Scientist: The target is Immunity protein 53 from Micrococcales, possibly just one domain of it, and the binder is a nanobody.

Target sequence: MISADIAAEEGWDWPLSVDSVTYMCGEGNAIIVKADGELYALNGLAKGQGYADLDPIWLDDPEVDGLKVDAGSLTDYVLEQCGY

Starting nanobody: QVQLVESGGGSVQAGGSLRLSCVASGDTPILDAVGWFRQAPGKEREGVAALIRYNGVTYYADSVKGRFTVSLDNAKNTVYLQMNSLKPEDTALYYCAASYSFGSGLLNEKRYRYWGQGTQVTVSA

Folding the sequences together gives this model.
């Protein structure tokens, strides 16, 4: 389980509209997060495997319409947790 | 850490061609989205071309459409920018950028987390 509290402890901004997710380590370095019973792709490899767009739980950039908050710190953290 | 190294810059006369390369290396070198940006002296950096790895979709600035082609060699973790019919206004420092997230705005530099140091392209009249 990864949460906004872990992001604060690690010193990066939490990019999701939900407070916590469970991560999953997929085939071929795909990474997935589970929130409210739904599985969302956290990288393009997972997207190519058919997991859902992250957009419904991915915060909008406050300055640029159509751009999302940088999720790179979360992506890096999950990759590390999966040993990828 | 992901490192991006551009190469292939140089000087060419107008109408010429160059191919830029961007090699990704580090802990997780597989890129989800790659963008090429450029900055001419005294101007803001602008997006030139972008590619999404998983589906191969490409995006281009209007100023380079039909002249530039972005492509990816997955086996070499290398992204290319083929630049044809070069013009003096293409003169700039060209940067490779990469992200593990993708979506709209792929020519917007805020999308990209990782950046190379740049390779100079000079096009003389």
């Amino acid at each position: 389980m990864i949460s906004a509290d872990i992001a604060a402890e690690e010193g990066w901004d939490w990019p999701l509209s939900v407070d916590s997710v469970t991560y999953m380590c997929g085939e071929g370095n795909a990474i997935i997060v589970k929130a409210d019973g739904e599985l969302y792709a956290l990288n393009g490899l997972a997207k190519g495997q058919g997991y859902a767009d992250l957009d419904p739980i991915w915060l909008d950039d406050p300055e640029v319409d159509g751009l999302k908050v940088d999720a790179g710190s979360l992506t890096d953290y999950v990759l590390e947790q999966c040993g990828y | 850490q992901v490192q991006l190294v551009e190469s292939g810059g140089g000087s060419v006369q107008a109408g010429g061609s160059l191919r830029l390369s961007c090699v990704a290396s580090g802990d997780t070198p597989i890129l989800d989205a790659v963008g090429w940006f450029r900055q001419a002296p005294g101007k803001e950096r602008e997006g030139v071309a972008a590619l999404i790895r998983y589906n191969g979709v490409t995006y281009y600035a209007d100023s380079v459409k039909g002249r530039f082609t972005v492509s990816l060699d997955n086996a070499k973790n290398t992204v290319y920018l083929q630049m044809n019919s070069l013009k003096p206004e293409d003169t700039a420092l060209y940067y490779c950028a990469a992200s593990y997230s993708f979506g709209s705005g792929l020519l917007n530099e805020k999308r990209y987390r990782y950046w190379g140091q740049g390779t100079q392209v000079t096009v003389s009249a």

Where is the site?

Colleague: It spans helices, loops and a little strand, mixing greasy and charged side chains. All structures and binding changes here are computed from modelled interfaces, not measured. Numbering runs sequentially along each chain, without an antibody scheme.

Scientist: The starting design has no reliable pose, so the contacts of its CDR3 residues Gly105 and Arg113 are unknown. I only have budget for mutants that improve binding. Does G105K with R113S qualify?

Colleague: It doesn't; predicted binding goes down. There is still no settled pose, so contacts can't tell us why.

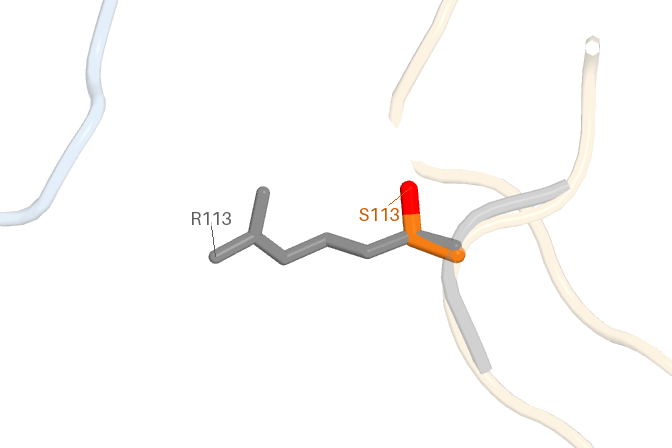
R113S, with the old binder laid onto the new pose and no target residue near enough to draw; close-ups show old side chains gray, new ones orange and target residues blue. Throughout, dashed lines are the polar contacts of just the one model drawn; the text goes by what most predictions agree on, which may be fewer bonds.

Scientist: Would I30L in CDR1, with Y100K, S101N and S104T in CDR3, be affinity-maturing? Again, the old residues have no known contacts.

Colleague: Yes, predicted affinity matures, and this becomes the best design so far. A definite pose appears. Leu30 rests on the target's Asn29 and Leu79, Lys100 forms a salt bridge with its Asp76, and Thr104 hydrogen-bonds to its Gly66 backbone. Asn101 only grazes the target. Charge pairing and hydrophobic contact may both help, but no edit can be singled out.

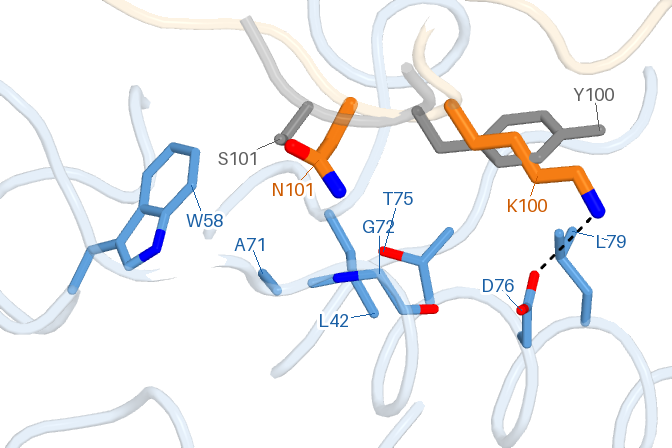
Y100K and S101N, with the target's Leu42, Trp58, Ala71, Asp76 and Leu79.

Scientist: If we swap in K100Y, N101S, G103R and R111Y, does the binder hold on differently? Besides the contacts of Lys100 and Asn101, its Gly103 brushes the target's Trp58, and its Arg111 lies against that ring.

Colleague: Yes, it is predicted to lose hold, and the pose becomes uncertain. Giving up the salt bridge may contribute, as may putting bulky arginine where glycine was.

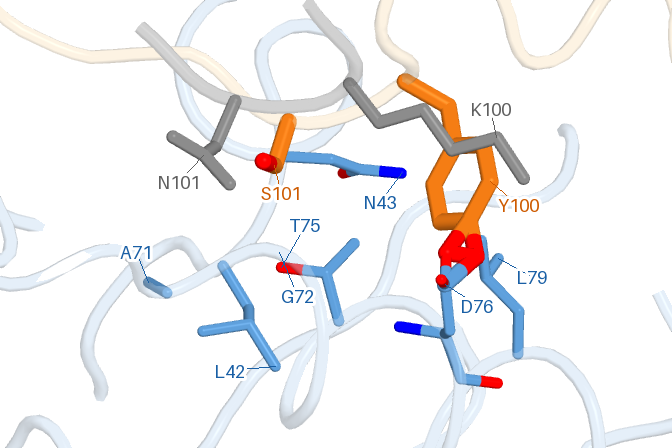
K100Y and N101S, with the target's Leu42, Ala71, Thr75, Asp76 and Leu79.

Scientist: Suppose someone swaps in D32L, T104M, N108L and K110Q. In CDR1, Asp32 touches the target's Asn43 and hydrogen-bonds to its Gly44 backbone. In CDR3, Thr104 bonds to the target's Gly66, Asn108 and Lys110 touch its Leu67, and Lys110 pairs with its Asp61 and Glu63. An upgrade?

Colleague: No, a large predicted downgrade, with no dependable pose. Leucine and methionine can't replace those side-chain hydrogen bonds, and glutamine has no charge, so several polar anchors probably go together.

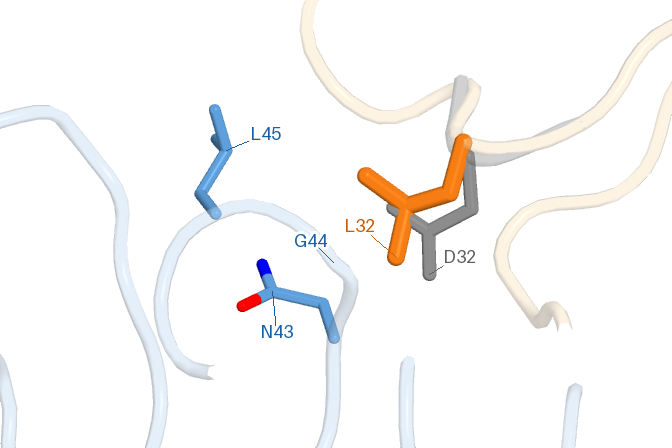
D32L laid onto the earlier design's pose, beside the target's Asn43, Gly44 and Leu45.

Scientist: Does Y54P, F102V, R111K and R113K earn a place in my budget? Tyr54 in CDR2 covers the target's Gly44, Lys47 and Gly48, and Phe102 in CDR3 covers its Asn43, Gly44 and Lys47. Arg111 meets the target's Trp58, while Arg113 bridges its Asp70 and Asp76 and bonds to its Gly72 backbone.

Colleague: It doesn't; predicted binding drops sharply and the pose is lost. The lysines preserve charge, but may not reproduce arginine's spread of hydrogen bonds. Proline and valine also offer less surface than the rings.

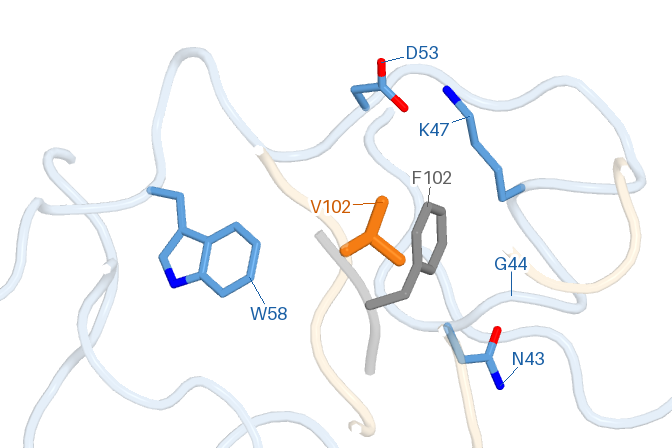
F102V, with the target's Asn43, Gly44, Lys47 and Trp58.

Scientist: Would D32S with N108F mature affinity? Asp32 sits at the target's Asn43 and Gly44, and Asn108 at its Leu67.

Colleague: No, it erodes predicted affinity and leaves the pose unresolved. Serine is shorter and uncharged, so it may suit the start of the target's helix less well than aspartate. This pair alone can't assign blame.

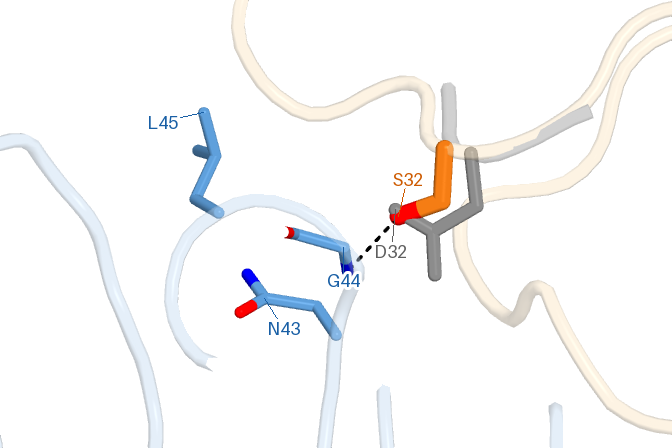
D32S, with the target's Asn43, Gly44 and Leu45.

Scientist: What about the grip with D32S and F102L? Both old residues touch the target's Asn43 and Gly44, and Phe102 also reaches its Lys47.

Colleague: The modelled grip is much weaker, with no trustworthy pose. Both edits alter the same patch, so either could be responsible, though D32S is shared with the previous mutant.

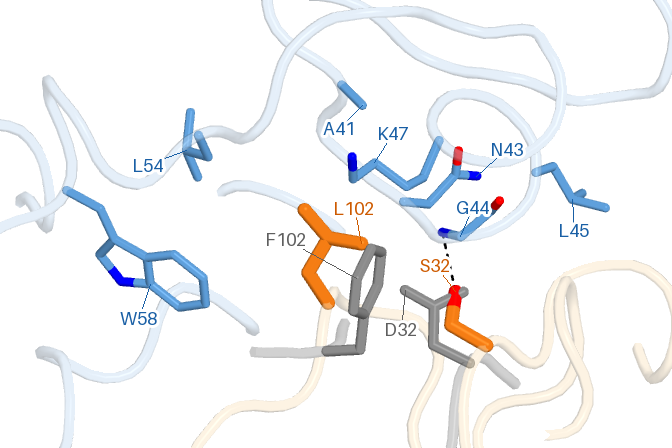
F102L and D32S, with the target's Asn43, Gly44, Lys47 and Trp58.

Scientist: Would G103S with N108F be an upgrade? Gly103 skims the target's Trp58, and Asn108 leans on its Leu67.

Colleague: No, more of a wash in the prediction, so we keep neither. Ser103 and Phe108 have the same partners as before, and the binder's Arg111 gains a hydrogen bond to the target's Lys68 backbone. Phe108 seems tolerated, which adds to the suspicion of D32S.

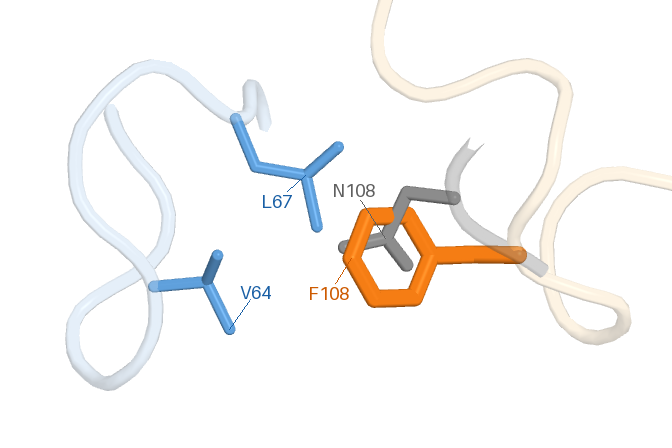
N108F, with the target's Val64 and Leu67.

Scientist: Is L30A, D32S, N101W and N108A worth funding? Leu30 contacts the target's Asn29 and Leu79, Asp32 its Asn43 and Gly44, and Asn108 its Leu67. Asn101 lightly touches its Leu42 and the stretch around Ala71.

Colleague: No, predicted binding falls steeply, and no clear pose remains. Three contacting side chains shrink, while tryptophan may be too large for the space at 101. Their effects can't be separated.

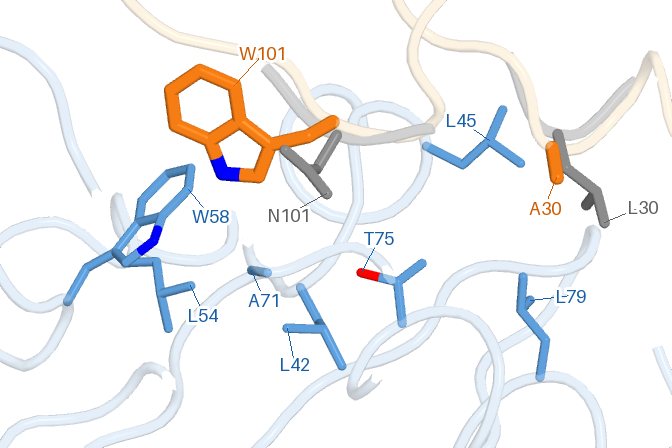
N101W and L30A laid onto the earlier design's pose, with the target's Leu42, Trp58, Ala71, Thr75 and Leu79.

Scientist: Would D32S, F102L and N108F together count as maturation? Asp32 and Phe102 share the target's Asn43 and Gly44 patch, and Asn108 touches its Leu67.

Colleague: No, predicted affinity erodes, and the pose is again uncertain. The decline is smaller than with D32S and F102L alone, hinting that Phe108 helps in this setting.

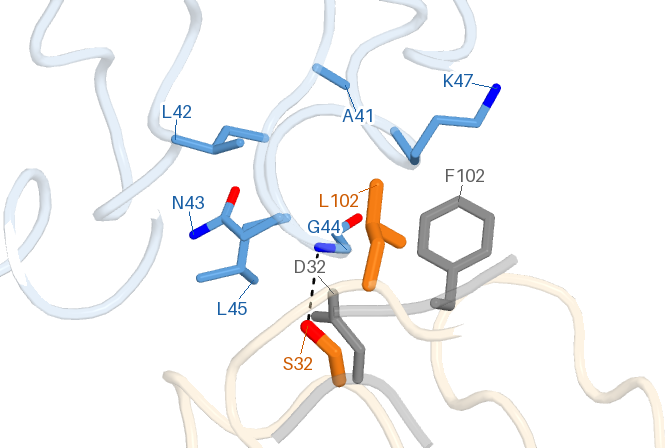
F102L and D32S, with the target's Leu42, Asn43, Gly44 and Lys47.

Scientist: With just F102L and N108F, does it hold differently? Phe102 starts on the target's Asn43, Gly44 and Lys47, and Asn108 on its Leu67.

Colleague: Yes, it is predicted to hold on better, making this the best design so far. Leu102 keeps the target's Asn43 and Lys47 and adds its Leu42 and Trp58, suggesting that leucine fits this greasy recess. Phe108 stays on the target's Leu67. The binder's Lys100 now packs against the target's Leu79, and Asn101 against its Ala71, while Tyr54 loses its Gly48.

Only Asp32 distinguishes this from the previous mutant, so D32S is costly there. Yet Asp32's hydrogen bond disappears here, so that bond alone doesn't explain its value.

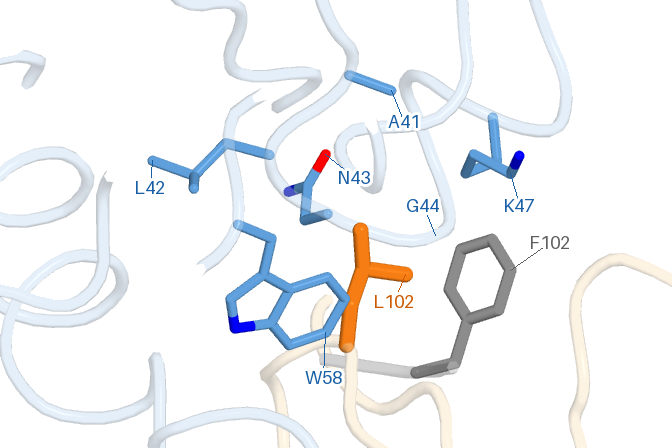
F102L, with the target's Leu42, Asn43, Lys47 and Trp58.

Scientist: Suppose we add Y54D, K100M, L102V and T104W. Tyr54 lies on the target's Gly44 and Lys47, Lys100 on its Leu79, and Leu102 in that recess. Thr104 now touches its Leu67 and bonds to its Lys68 backbone. Is that an upgrade?

Colleague: No, a major downgrade in the model, without a firm pose. Valine may be too short for the recess, tryptophan lacks threonine's small hydroxyl, and aspartate removes a ring. Any of these could matter.

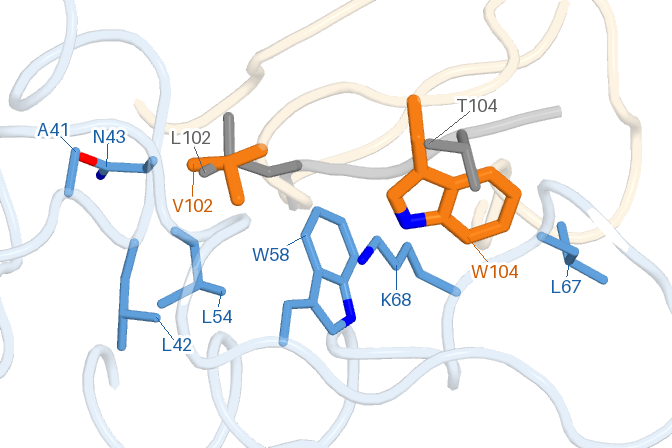
L102V and T104W, with the target's Leu42, Leu54, Trp58, Leu67 and Lys68.

Scientist: Does V57A, S99L and G103S make the budget? Val57 in CDR2 and Ser99 in CDR3 have no steady target contact, and Gly103 just brushes the target's Trp58.

Colleague: It qualifies; predicted binding goes up greatly, and all three edits enter the best design so far. Their own contacts are unchanged and don't explain the gain. Elsewhere, Leu30 reaches the target's Tyr84, and Asp32 regains its Asn43 contact and Gly44 backbone bond. Perhaps the loops are better supported. G103S was in an earlier neutral mutant, and none of the three is isolated.

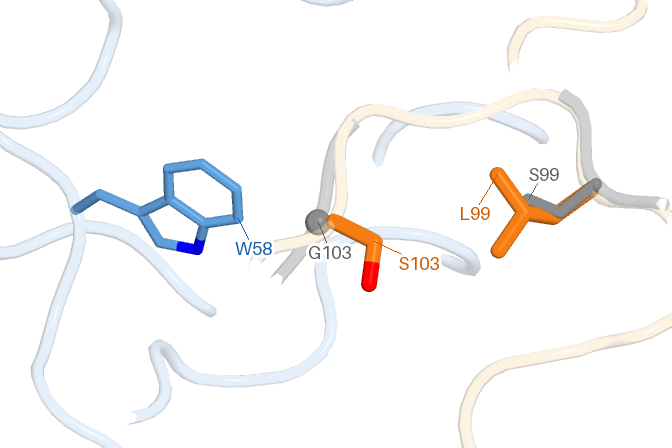
G103S and S99L, with the target's Trp58.

Scientist: Would L31I in CDR1 with R53P in CDR2 mature affinity? Neither old residue consistently touches the target.

Colleague: No, predicted affinity stays about flat, so neither is carried forward. The new residues make no steady contact either. Leu30 loses the target's Tyr84 and Lys100 its Leu79, apparently at little net cost.

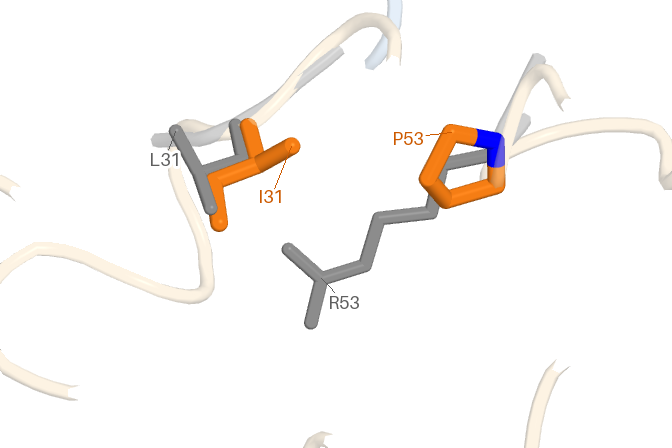
L31I and R53P, with no target residue near enough to draw.

Scientist: Do L30E and S103L change the hold? Leu30 sits against the target's Asn29, Leu79 and Tyr84, and Ser103 grazes its Trp58.

Colleague: Yes, the predicted hold weakens greatly, and the pose is no longer reliable. Glutamate brings negative charge to a largely greasy patch on an acidic target, and leucine may crowd the turn at 103. Either could be the cause.

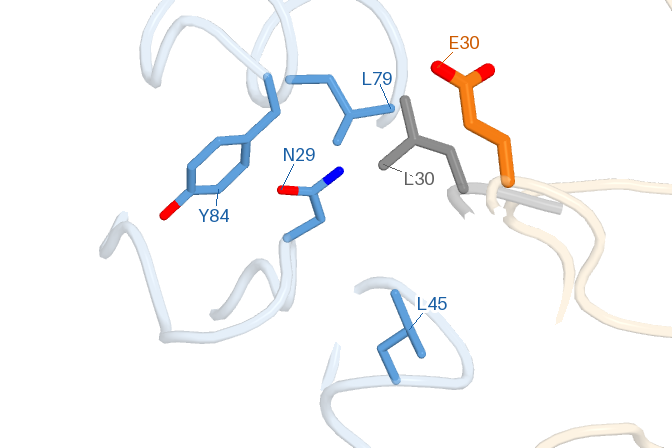
L30E, with the target's Asn29, Leu45, Leu79 and Tyr84.

Scientist: Would Y54R, T104V and R113T be a step up? Tyr54 covers the target's Gly44 and Lys47. Thr104 touches its Trp58, Leu67 and Lys68, bonding to the Lys68 backbone. Arg113 pairs with its Asp70 and Asp76, rests on Gly72 and bonds to Ser73.

Colleague: No, a big predicted step down, with the pose in doubt. Valine keeps threonine's shape but lacks its hydroxyl, and Thr113 can't form salt bridges. Arg54 might also repel the target's Lys47.

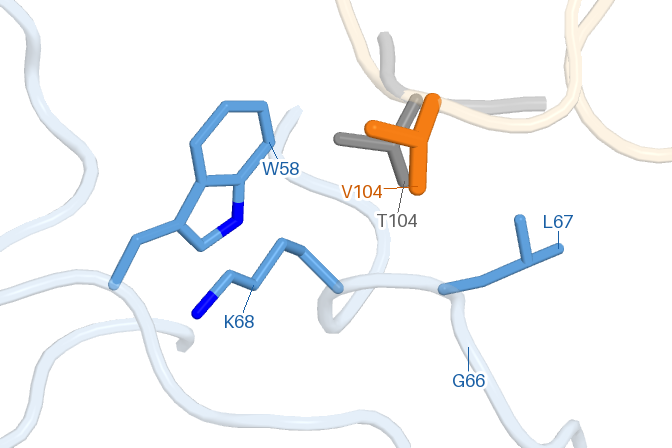
T104V laid onto the earlier design's pose, with the target's Trp58, Gly66, Leu67 and Lys68.

Scientist: Should I spend on L30I, L102F and R113Y? Leu30 meets the target's Asn29, Leu79 and Tyr84, Leu102 its Leu42, Asn43, Lys47, Leu54 and Trp58, and Arg113 its Asp70 and Asp76.

Colleague: No, predicted binding goes far down, and no convincing pose survives. Two edits restore starting residues, which may fit less well, and tyrosine removes the charge facing the aspartates. Their shares are unknown.

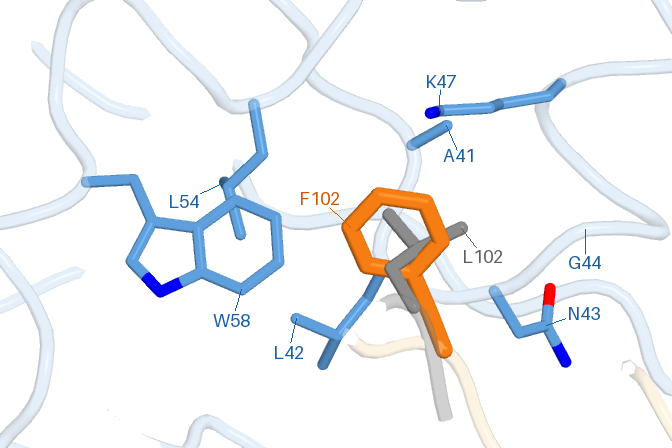
L102F, with the target's Leu42, Asn43, Lys47, Leu54 and Trp58.

Scientist: Which design is best overall?

Colleague: The one carrying I30L, V57A, S99L, Y100K, S101N, F102L, G103S, S104T and N108F. It has a well-defined modelled interface and is predicted to bind far better than the start.

Final sequence: QVQLVESGGGSVQAGGSLRLSCVASGDTPLLDAVGWFRQAPGKEREGVAALIRYNGATYYADSVKGRFTVSLDNAKNTVYLQMNSLKPEDTALYYCAALKNLSTGLLFEKRYRYWGQGTQVTVSA

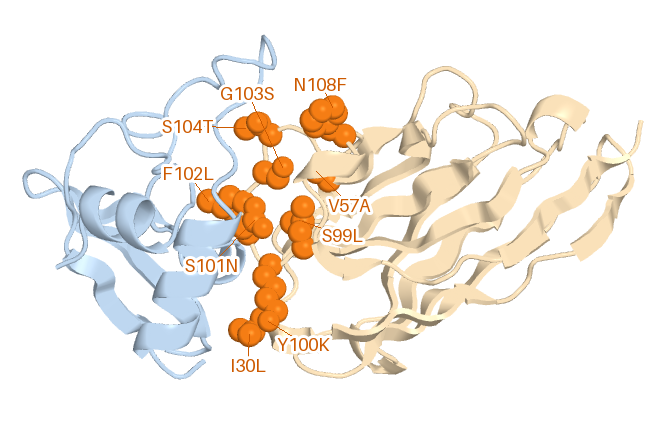
The final complex, target pale blue and binder pale orange, with side chains that differ from the start as orange spheres.

Scientist: So what does this target want from a binder?

Colleague: The predictions favor hydrophobic packing flanked by polar anchors, mostly from CDR3. For packing, they favor Leu102 among the target's Leu42, Leu54 and Trp58, Leu30 on its Leu79 and Tyr84, and Phe108 on its Val64 and Leu67. Tyr54 covers its Gly44 and Lys47, Asn101 its Ala71, Gly72 and Thr75, and Lys100 ends up on its Leu79.

For anchors, they favor Arg113 against the target's Asp70 and Asp76, and Arg111 against its Asp61. Thr104 and Arg111 bond to its Lys68 backbone, and Asp32 to its Gly44 backbone.

The best-supported thing to avoid is serine at 32. Less certainly, because the edits come in groups, the predictions disfavor replacing either arginine or Tyr54, losing the hydroxyl at 104, charge at 30, valine at 102, and bulk at 101 or 103.